# Changing a minibinder against a DjlA N-terminal domain

The target is a co-chaperone DjlA N-terminal domain-containing protein from Ignavibacteriota, possibly just one domain of it.

Target sequence: MKHLKQIFKSSADALQNKKSEVNDEKKLQIATCALLIEMAKADSEFTDDERKKIIGVMKKTFNPEKEYIYELIELSEESVKKSISIYEFSTTINENFSKDEKFELLKNLWRLIYTDETLNMHEDHLIKRIGNTLNMEHRDVMAAKLMVKEENKKDK

The site is mostly helical, with nonpolar side chains interspersed with charged ones. Against it sits a 64-residue minibinder of three helices.

Starting binder: SLSSSTVDKLIDLYEALMDGDDEEAARIIREILDEADDEEMDEVAAAIVSALALRLIVREYRSQ

Backbone model:
């Protein structure tokens, strides 16, 4: 527990101090766990079923020791009680990703949702809000769409 | 605030993305978009961005 609390503090310090570095794998596990818990608490309650689901996802993704998963969950629950929101995690990712990495995120999104049929006006709303979340211009978001469209043509 | 149904779908989305099941991930995204209202869309966008970022980070980590 003390080591996990230090990891959370080091992650916050790393976000505020470019020269401080913490083990990237531990940062990833902490961010993943906290994100899943933030999503699960978005409707006001964290249920035992949601906890089991999160444990399963963490084991699949990282295969950590079981005791470590429980410690991550406990520490993340304490962080959420401090009114941390899903926006704080997207902001953390936004501040740590380079522009090129954000562009790759947009291409991955378009690879998932792009079809010859539009997803409707909800697609426009999502794309606009994702661009805002990533602090990227709409032009760059749409450029990623064009790149994915051209990739699909070359694979014919 | 996200509905309980939307939360469940977002957790399923993270699982599909980590499994590399792009067809399932795309299906779940469409379900979320069909059910989410304008009040939920900012949180949905933040969650989807975070899921895609996580998948990108995992892919980079494993390729090294």
């Amino acid at each position: 527990m003390k080591h996990l609390k230090q990891i959370f503090k080091s992650s916050a310090d790393a976000l505020q101090n470019k020269k401080s570095e913490v083990n990237d794998e531990k940062k990833l596990q902490i961010a993943t766990c906290a994100l899943l818990i933030e999503m699960a608490k978005a409707d006001s309650e964290f249920t035992d079923d949601e906890r089991k689901k999160i444990i399963g996802v963490m084991k699949k993704t990282f295969n950590p020791e079981k005791e470590y998963i429980y410690e991550l969950i406990e520490l993340s629950e304490e962080s959420v009680k401090k009114s941390i929101s899903i926006y704080e995690f997207s902001t953390t990712i936004n501040e740590n990703f380079s522009k090129d990495e954000k562009f790759e995120l947009l291409k991955n999104l378009w690879r998932l949702i792009y079809t010859d049929e539009t997803l409707n006006m909800h697609e426009d709303h999502l794309i606009k809000r994702i661009g805002n979340t990533l602090n990227m211009e709409h032009r760059d978001v749409m450029a990623a769409k064009l790149m994915v469209k051209e990739e699909n043509k070359k694979d014919k | 605030s996200l509905s309980s149904s939307t939360v469940d779908k977002l957790i399923d989305l993270y699982e599909a993305l980590m499994d590399g099941d792009d067809e399932e991930a795309a299906r779940i995204i469409r379900e979320i978009l069909d059910e989410a209202d304008d009040e939920e869309m900012d949180e949905v966008a933040a969650a989807i961005v975070s899921a895609l970022a996580l998948r990108l980070i995992v892919r980079e980590y494993r390729s090294q």

All structures and outcomes here come from computational prediction, not from measurement. Each trial changes the binder and compares it with the parent, the best design so far.

1. Is the Tyr14Phe + Met41His variant predicted to bind the target more weakly than the parent, or more strongly? More strongly, the prediction says. In the binder's first helix, Tyr14 rests on target Leu36, while Phe14 also reaches target Thr32 and Val57. Shedding the hydroxyl may suit this largely nonpolar patch. In the third helix, His41 keeps methionine's contacts with target His125, Leu126 and Arg129 and adds His122. Either change could be responsible, and both pass into the new parent.

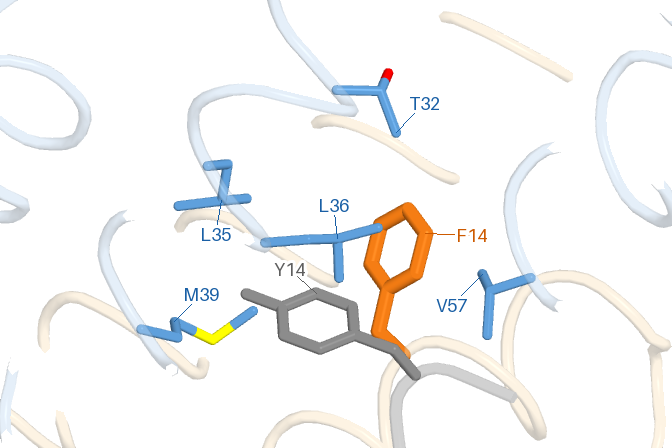
Tyr14Phe near target Thr32, Leu36 and Val57, with the old side chain gray, the new one orange and target residues blue. Dashes in these pictures mark polar contacts in a single prediction; the text counts only contacts that most of the models share.

2. How does Ile11Phe + Leu54Ile alter the way the binder recognises the target? Predicted recognition worsens, so the parent stays. Binder Ile11, in the first helix, lies against target Ala40 and Lys53, and phenylalanine extends to target Leu36 and Ile54 as well. Binder position 54 meets target Leu35 with either side chain. The ring may be an awkward fit despite its wider reach, but the contacts don't explain the loss.

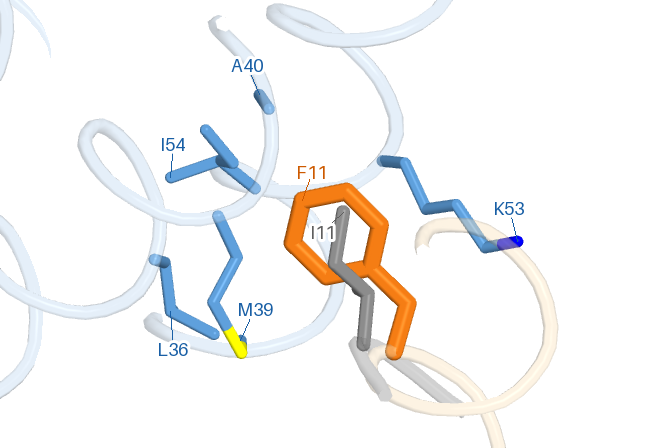
Ile11Phe among target Leu36, Ala40, Lys53 and Ile54.

3. Is the binder predicted to bind the target better with Glu23Arg + Ala26Gly + Ala51Leu? Yes, better in the prediction. In the binder's third helix, Ala51 only grazes target Leu35, whereas Leu51 settles against target Met39, a natural nonpolar partner. In the second helix, Arg23 brushes target Thr115 where glutamate had no steady partner, and Gly26 loosens alanine's contact with target Leu112. The leucine is a plausible contributor, though it isn't tested alone. All three changes join the parent.

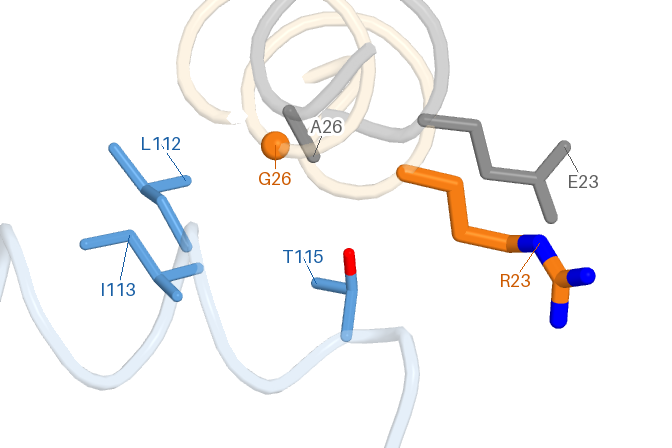
Ala26Gly and Glu23Arg beside target Leu112, Ile113 and Thr115.

4. What is the net effect on binding when the parent takes Leu13Phe + Leu54Ile? No net effect is predicted, and the parent is kept. Phe13 reaches target Leu112 from the binder's first helix, where leucine had no lasting contact. Binder position 54 stays against target Thr32. Meanwhile, binder Ile11 loses target Val57 and binder Phe14 loses target Thr61, so gains and losses may cancel.

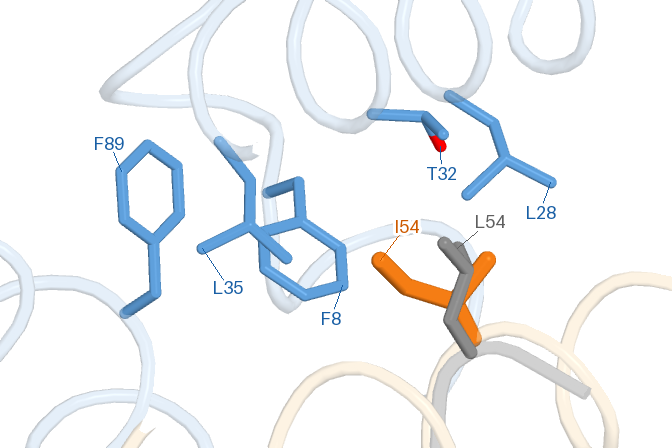
Leu54Ile near target Phe8, Leu28, Thr32 and Leu35.

5. Is modelled binding lower or higher after Ile29Leu + Tyr61Arg? Neither; the computed binding is essentially the same, and neither change is adopted. Leu29, in the binder's second helix, covers target Leu109, Leu112 and Ile113 just as isoleucine does. Near the binder's C-terminus, Tyr61 lies on target Glu25 and Leu28. Arginine keeps Leu28, touches target Asp24 and forms a salt bridge with Glu25. The charges match, but the pairing may do little more than replace the ring's packing.

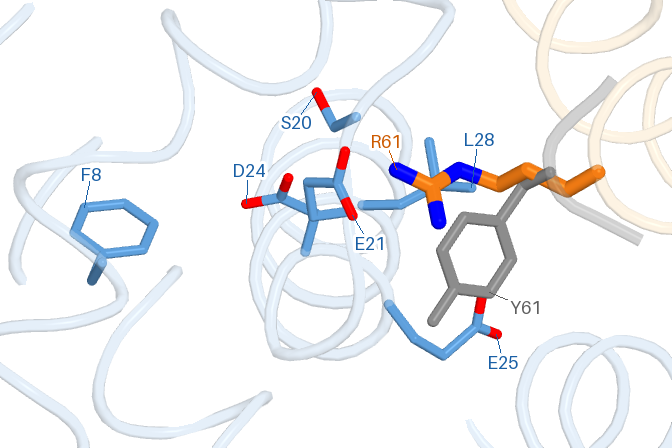
Tyr61Arg beside target Asp24, Glu25 and Leu28.

6. Does Ile48Gly + Leu52Ile + Leu54Tyr hurt binding? Yes, predicted binding suffers badly, and the variant is dropped. In the parent, these third-helix residues meet target Ile130, Leu109 and Thr32, respectively. The variant cannot be placed reliably on the target, so its contacts are unknown. Glycine removes a nonpolar side chain and tends to destabilise helices, and tyrosine needs more room than leucine, but the blame can't be divided.

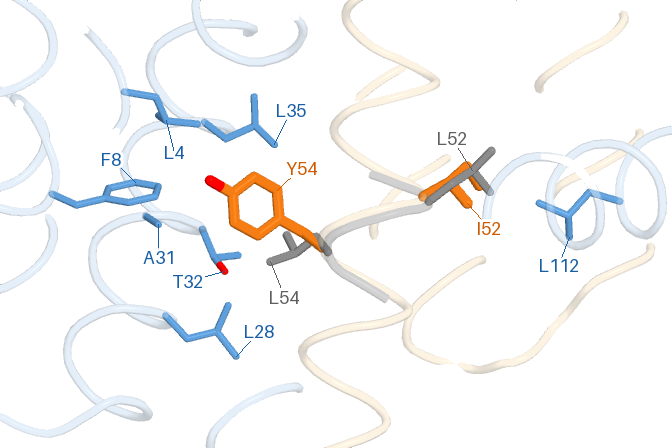
Leu54Tyr and Leu52Ile with target Leu28, Thr32, Leu35 and Leu112.

7. Would Leu17Tyr + Leu54Arg + Glu60Leu make predicted binding weaker or stronger? Much weaker, by the prediction, so the parent stands. Binder Tyr17 presses on target Leu112, which leucine only skims, and binder Leu60 gains target Leu4 where glutamate grazed Met1. Binder Arg54 still meets target Thr32, but brings a charge close to target Phe8, Leu28 and Leu35. That oily setting could be costly for arginine, although the other changes may also matter.

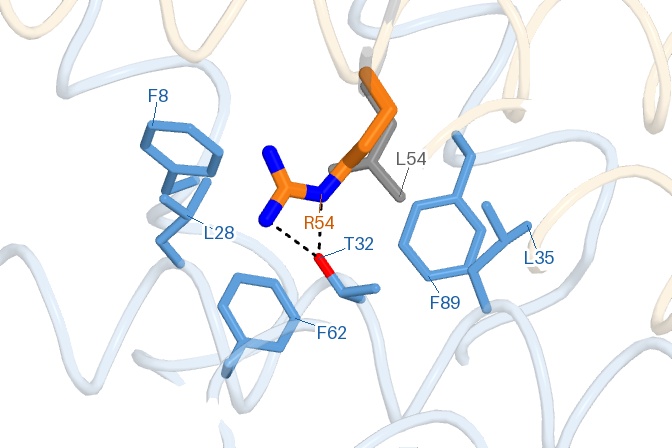
Leu54Arg among target Phe8, Leu28, Thr32 and Leu35.

8. How does Ile11Leu + Asp12Arg + Leu56Met affect recognition of the target? Predicted recognition is unchanged, as is the parent. Binder Leu11 keeps target Lys53 and trades Ile54 and Val57 for Leu36. Binder Arg12 gives up aspartate's salt bridge with target Lys53 and finds no steady replacement. Flexible Met56, in the binder's third helix, adds target Phe97 and Glu104 to Leu105. Either the salt bridge matters little or the added packing offsets its loss.

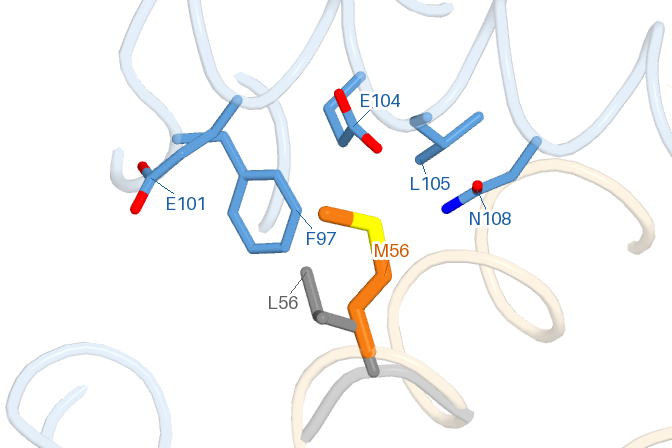
Leu56Met near target Phe97, Glu104 and Leu105.

9. Does the binder do better with Ser50Gly + Leu54Ile? No, predicted binding is about the same, and the parent remains. Binder Ser50 sits against target Leu35 and Phe89, while glycine makes only glancing contact with target Leu35 and Ile93. One helical turn along, binder Ile54 adds target Phe8 and Leu35 to Thr32, perhaps making up for the missing serine side chain.

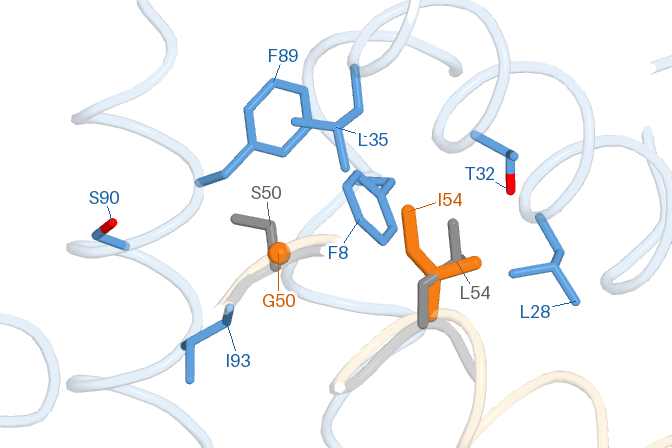
Leu54Ile and Ser50Gly near target Phe8, Thr32, Leu35, Phe89 and Ile93.

10. What is the net effect of Ala46Pro + Tyr61Leu? A large loss in predicted binding, so neither is carried forward. Binder Pro46 touches target Tyr87 as alanine does, and binder Leu61 keeps target Leu28 while exchanging Glu25 for Asp24. Farther off, binder Ile29 loses target Leu109 and Ile113. Proline cannot donate the backbone hydrogen bond a helix relies on, so it may distort the third helix and unsettle its neighbour.

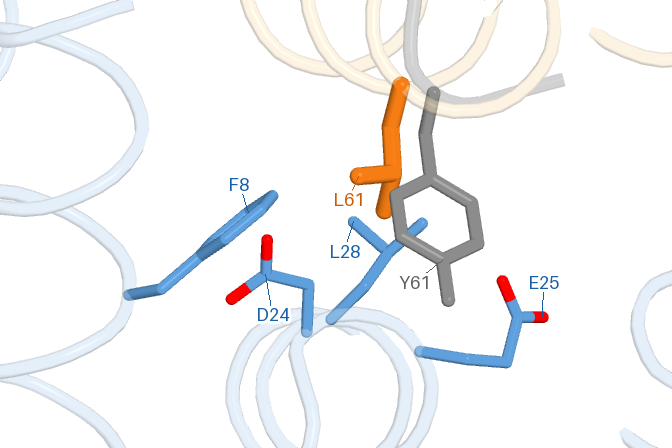
Tyr61Leu beside target Asp24, Glu25 and Leu28.

11. Is computed binding lower or higher with Ile11Leu + Glu60Ala? Neither, by the prediction, which leaves the parent in place. Binder Leu11 holds target Lys53 and Ile54 and swaps Val57 for Leu36. Binder Ala60 rests on target Met1, which glutamate hardly reaches. Together with trial 8, this suggests that position 11 accepts either leucine or isoleucine, which match in size and are both nonpolar.

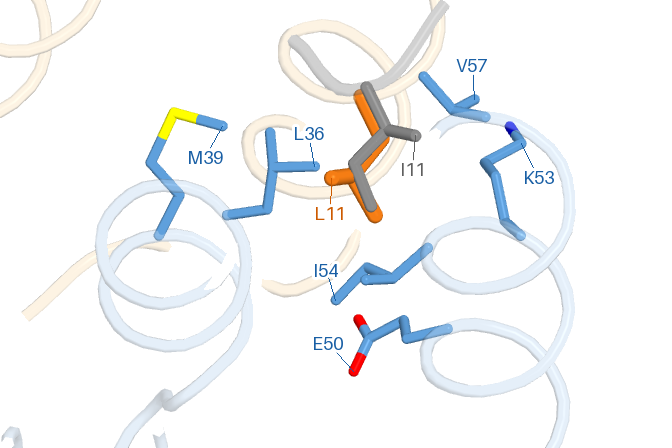
Ile11Leu among target Leu36, Lys53, Ile54 and Val57.

12. Does Leu10Gln + Ala46Pro + Ala53Phe hurt binding? Yes, severely in the prediction, and the variant is set aside. Polar Gln10 loses most of binder Leu10's contact with target Met39. Binder Pro46 still meets target Tyr87. Binder Phe53 touches the same target Ile93, Phe97 and Leu105 as alanine, so its bulk finds no new partner and may crowd them. Proline again accompanies a large drop, though all three changes are suspects.

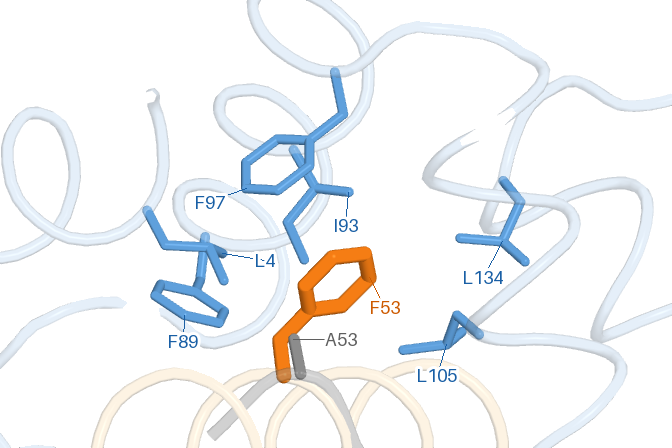
Ala53Phe among target Ile93, Phe97 and Leu105.

13. Is the His41Tyr + Ala47Tyr variant predicted to bind more weakly or more strongly? More weakly, according to the prediction, and the parent is retained. Binder Tyr41 keeps histidine's partners, target His125, Leu126 and Arg129. Binder Tyr47 adds target Leu35 and Glu38 to alanine's Met39 and Ile86. However, binder Leu33 loses target Ile113 and Ile127. The larger rings on the third helix may shift how the binder sits, costing packing elsewhere.

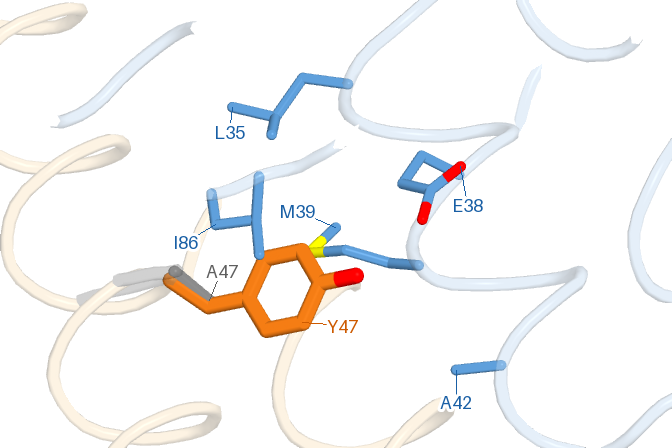
Ala47Tyr near target Leu35, Glu38, Met39 and Ile86.

14. How does Asp8Gly + Leu54Ile + Tyr61Leu alter recognition? It is predicted to be unchanged, so the parent carries on. Binder position 8 only brushes target Lys53 either way, and binder position 54 stays on target Thr32. Binder Leu61 replaces tyrosine's packing against target Glu25 and Leu28 with light touches on Leu4 and Leu28. Since leucine is tolerated here, proline becomes the likelier cause of the loss in trial 10.

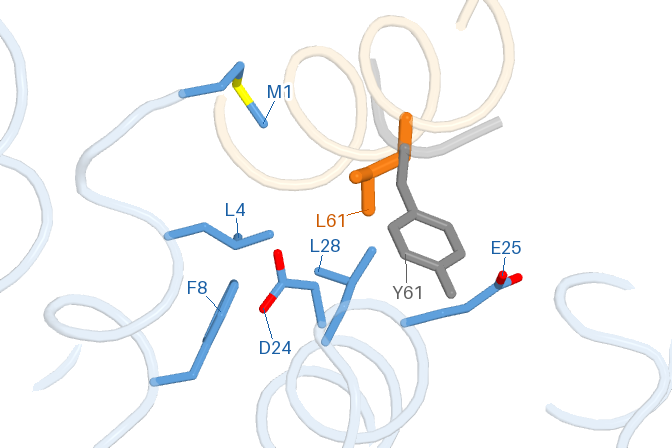
Tyr61Leu with target Leu4, Glu25 and Leu28.

15. Is the binder expected to bind better with Ala45Val + Arg62Met? No, predicted binding is worse, and both changes are discarded. Binder Val45 meets target Arg129 and Ile130 just as alanine does, but its branched side chain is bulkier and less suited to a helix. Binder Met62 exchanges arginine's hydrogen bond to the backbone of target Thr61 for packing on target Phe62. Crowding or the lost bond could account for the decline.

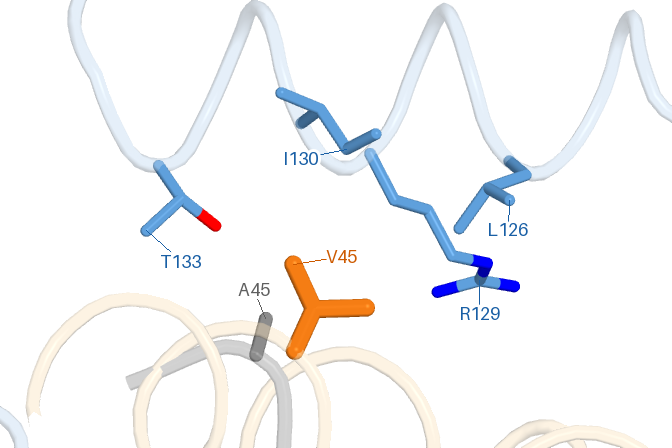
Ala45Val beside target Leu126, Arg129 and Ile130.

16. What is the net effect of Gly26Ala + Glu43Phe + Val44Ala? A large predicted loss in binding, so the parent holds. Binder position 26 remains in faint contact around target Leu112 and Ile113. Binder Phe43 adds target Met39 and Ala42 to glutamate's Ile86 and Tyr87, while binder Ala44 loses valine's contact with target Leu126. Binder Ile29 also loses target Leu109 and Ile113, hinting that the second helix shifts, perhaps as the binder accommodates the new ring.

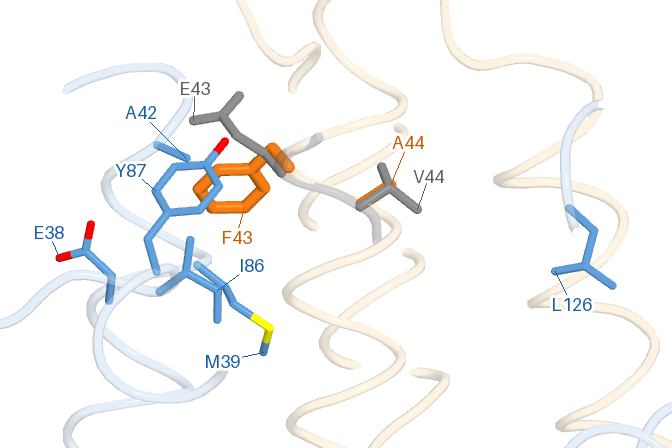
Glu43Phe and Val44Ala near target Met39, Ala42, Ile86, Tyr87 and Leu126.

17. Is modelled binding lower or higher after Leu13Phe + Val44Ala? Neither; predicted binding holds level, and the parent is unchanged. Binder Phe13 again gains target Leu112, and this time binder Ala44 preserves valine's contact with target Leu126. Alanine therefore looks tolerable at 44, which shifts suspicion for trial 16 toward Glu43Phe, Gly26Ala or the combination of changes.

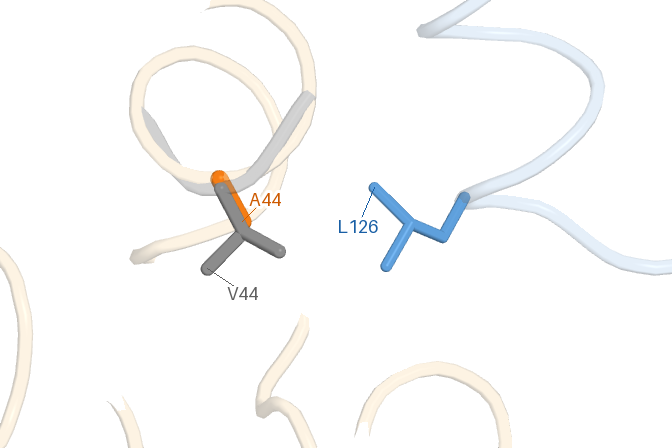
Val44Ala beside target Leu126.

18. Does Glu15Trp + Glu43Asp hurt binding? Yes, it hurts predicted binding and is not kept. Binder Glu15 lies on target Val57 and forms a salt bridge with target Lys60. Tryptophan touches both, plus target Gly56, but cannot pair charges. The shorter binder Asp43 hydrogen-bonds to target Tyr87 yet loses Ile86. The missing salt bridge and the reduced reach are both plausible causes.

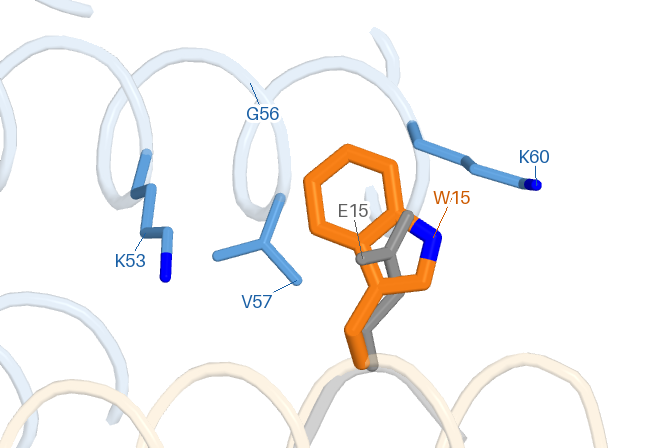
Glu15Trp near target Gly56, Val57 and Lys60.

The best design overall comes from trial 3 and carries Tyr14Phe + Glu23Arg + Ala26Gly + Met41His + Ala51Leu. It is predicted to bind far better than the start, with a confidently modelled interface.

Final binder: SLSSSTVDKLIDLFEALMDGDDREAGRIIREILDEADDEEHDEVAAAIVSLLALRLIVREYRSQ

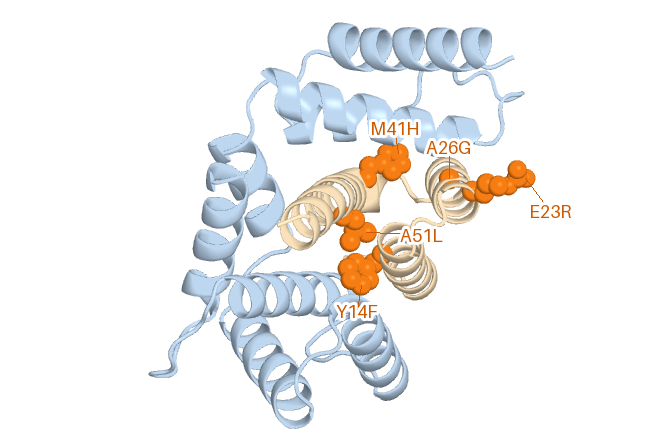
The final complex, with the target pale blue, the binder pale orange and side chains that differ from the start as orange spheres.

What does this target want from a binder? The predictions favor broad nonpolar packing from all three helices. In the first, binder Leu10 covers target Met39, isoleucine or leucine at 11 lies along target Lys53, and Phe14 spans target Thr32, Leu36 and Val57. In the second, binder Ile29 and Leu33 cover target Leu109, Ile113 and Leu126. The third supplies Ile48 against target Ile130, Leu51 against target Met39, Leu52 against target Leu109, and leucine or isoleucine at 54 against target Thr32.

Between these larger side chains, the predictions favor keeping alanine at binder positions 45, 46, 47 and 53. They also favor retaining binder His41 by target His125, Glu43 by target Ile86 and Tyr87, Glu15 paired with target Lys60, and Arg62 bonded to the backbone of target Thr61. Binder position 61 appears more forgiving.

The changes to avoid, by these predictions, are proline at binder position 46, glycine at 48, arginine or tyrosine at 54, and aromatic rings at 11, 15, 43, 47 or 53. Each appears only alongside other changes, so these are inferences. Several of those rings touch more of the target in variants that fare worse, so extra contact alone is a poor guide.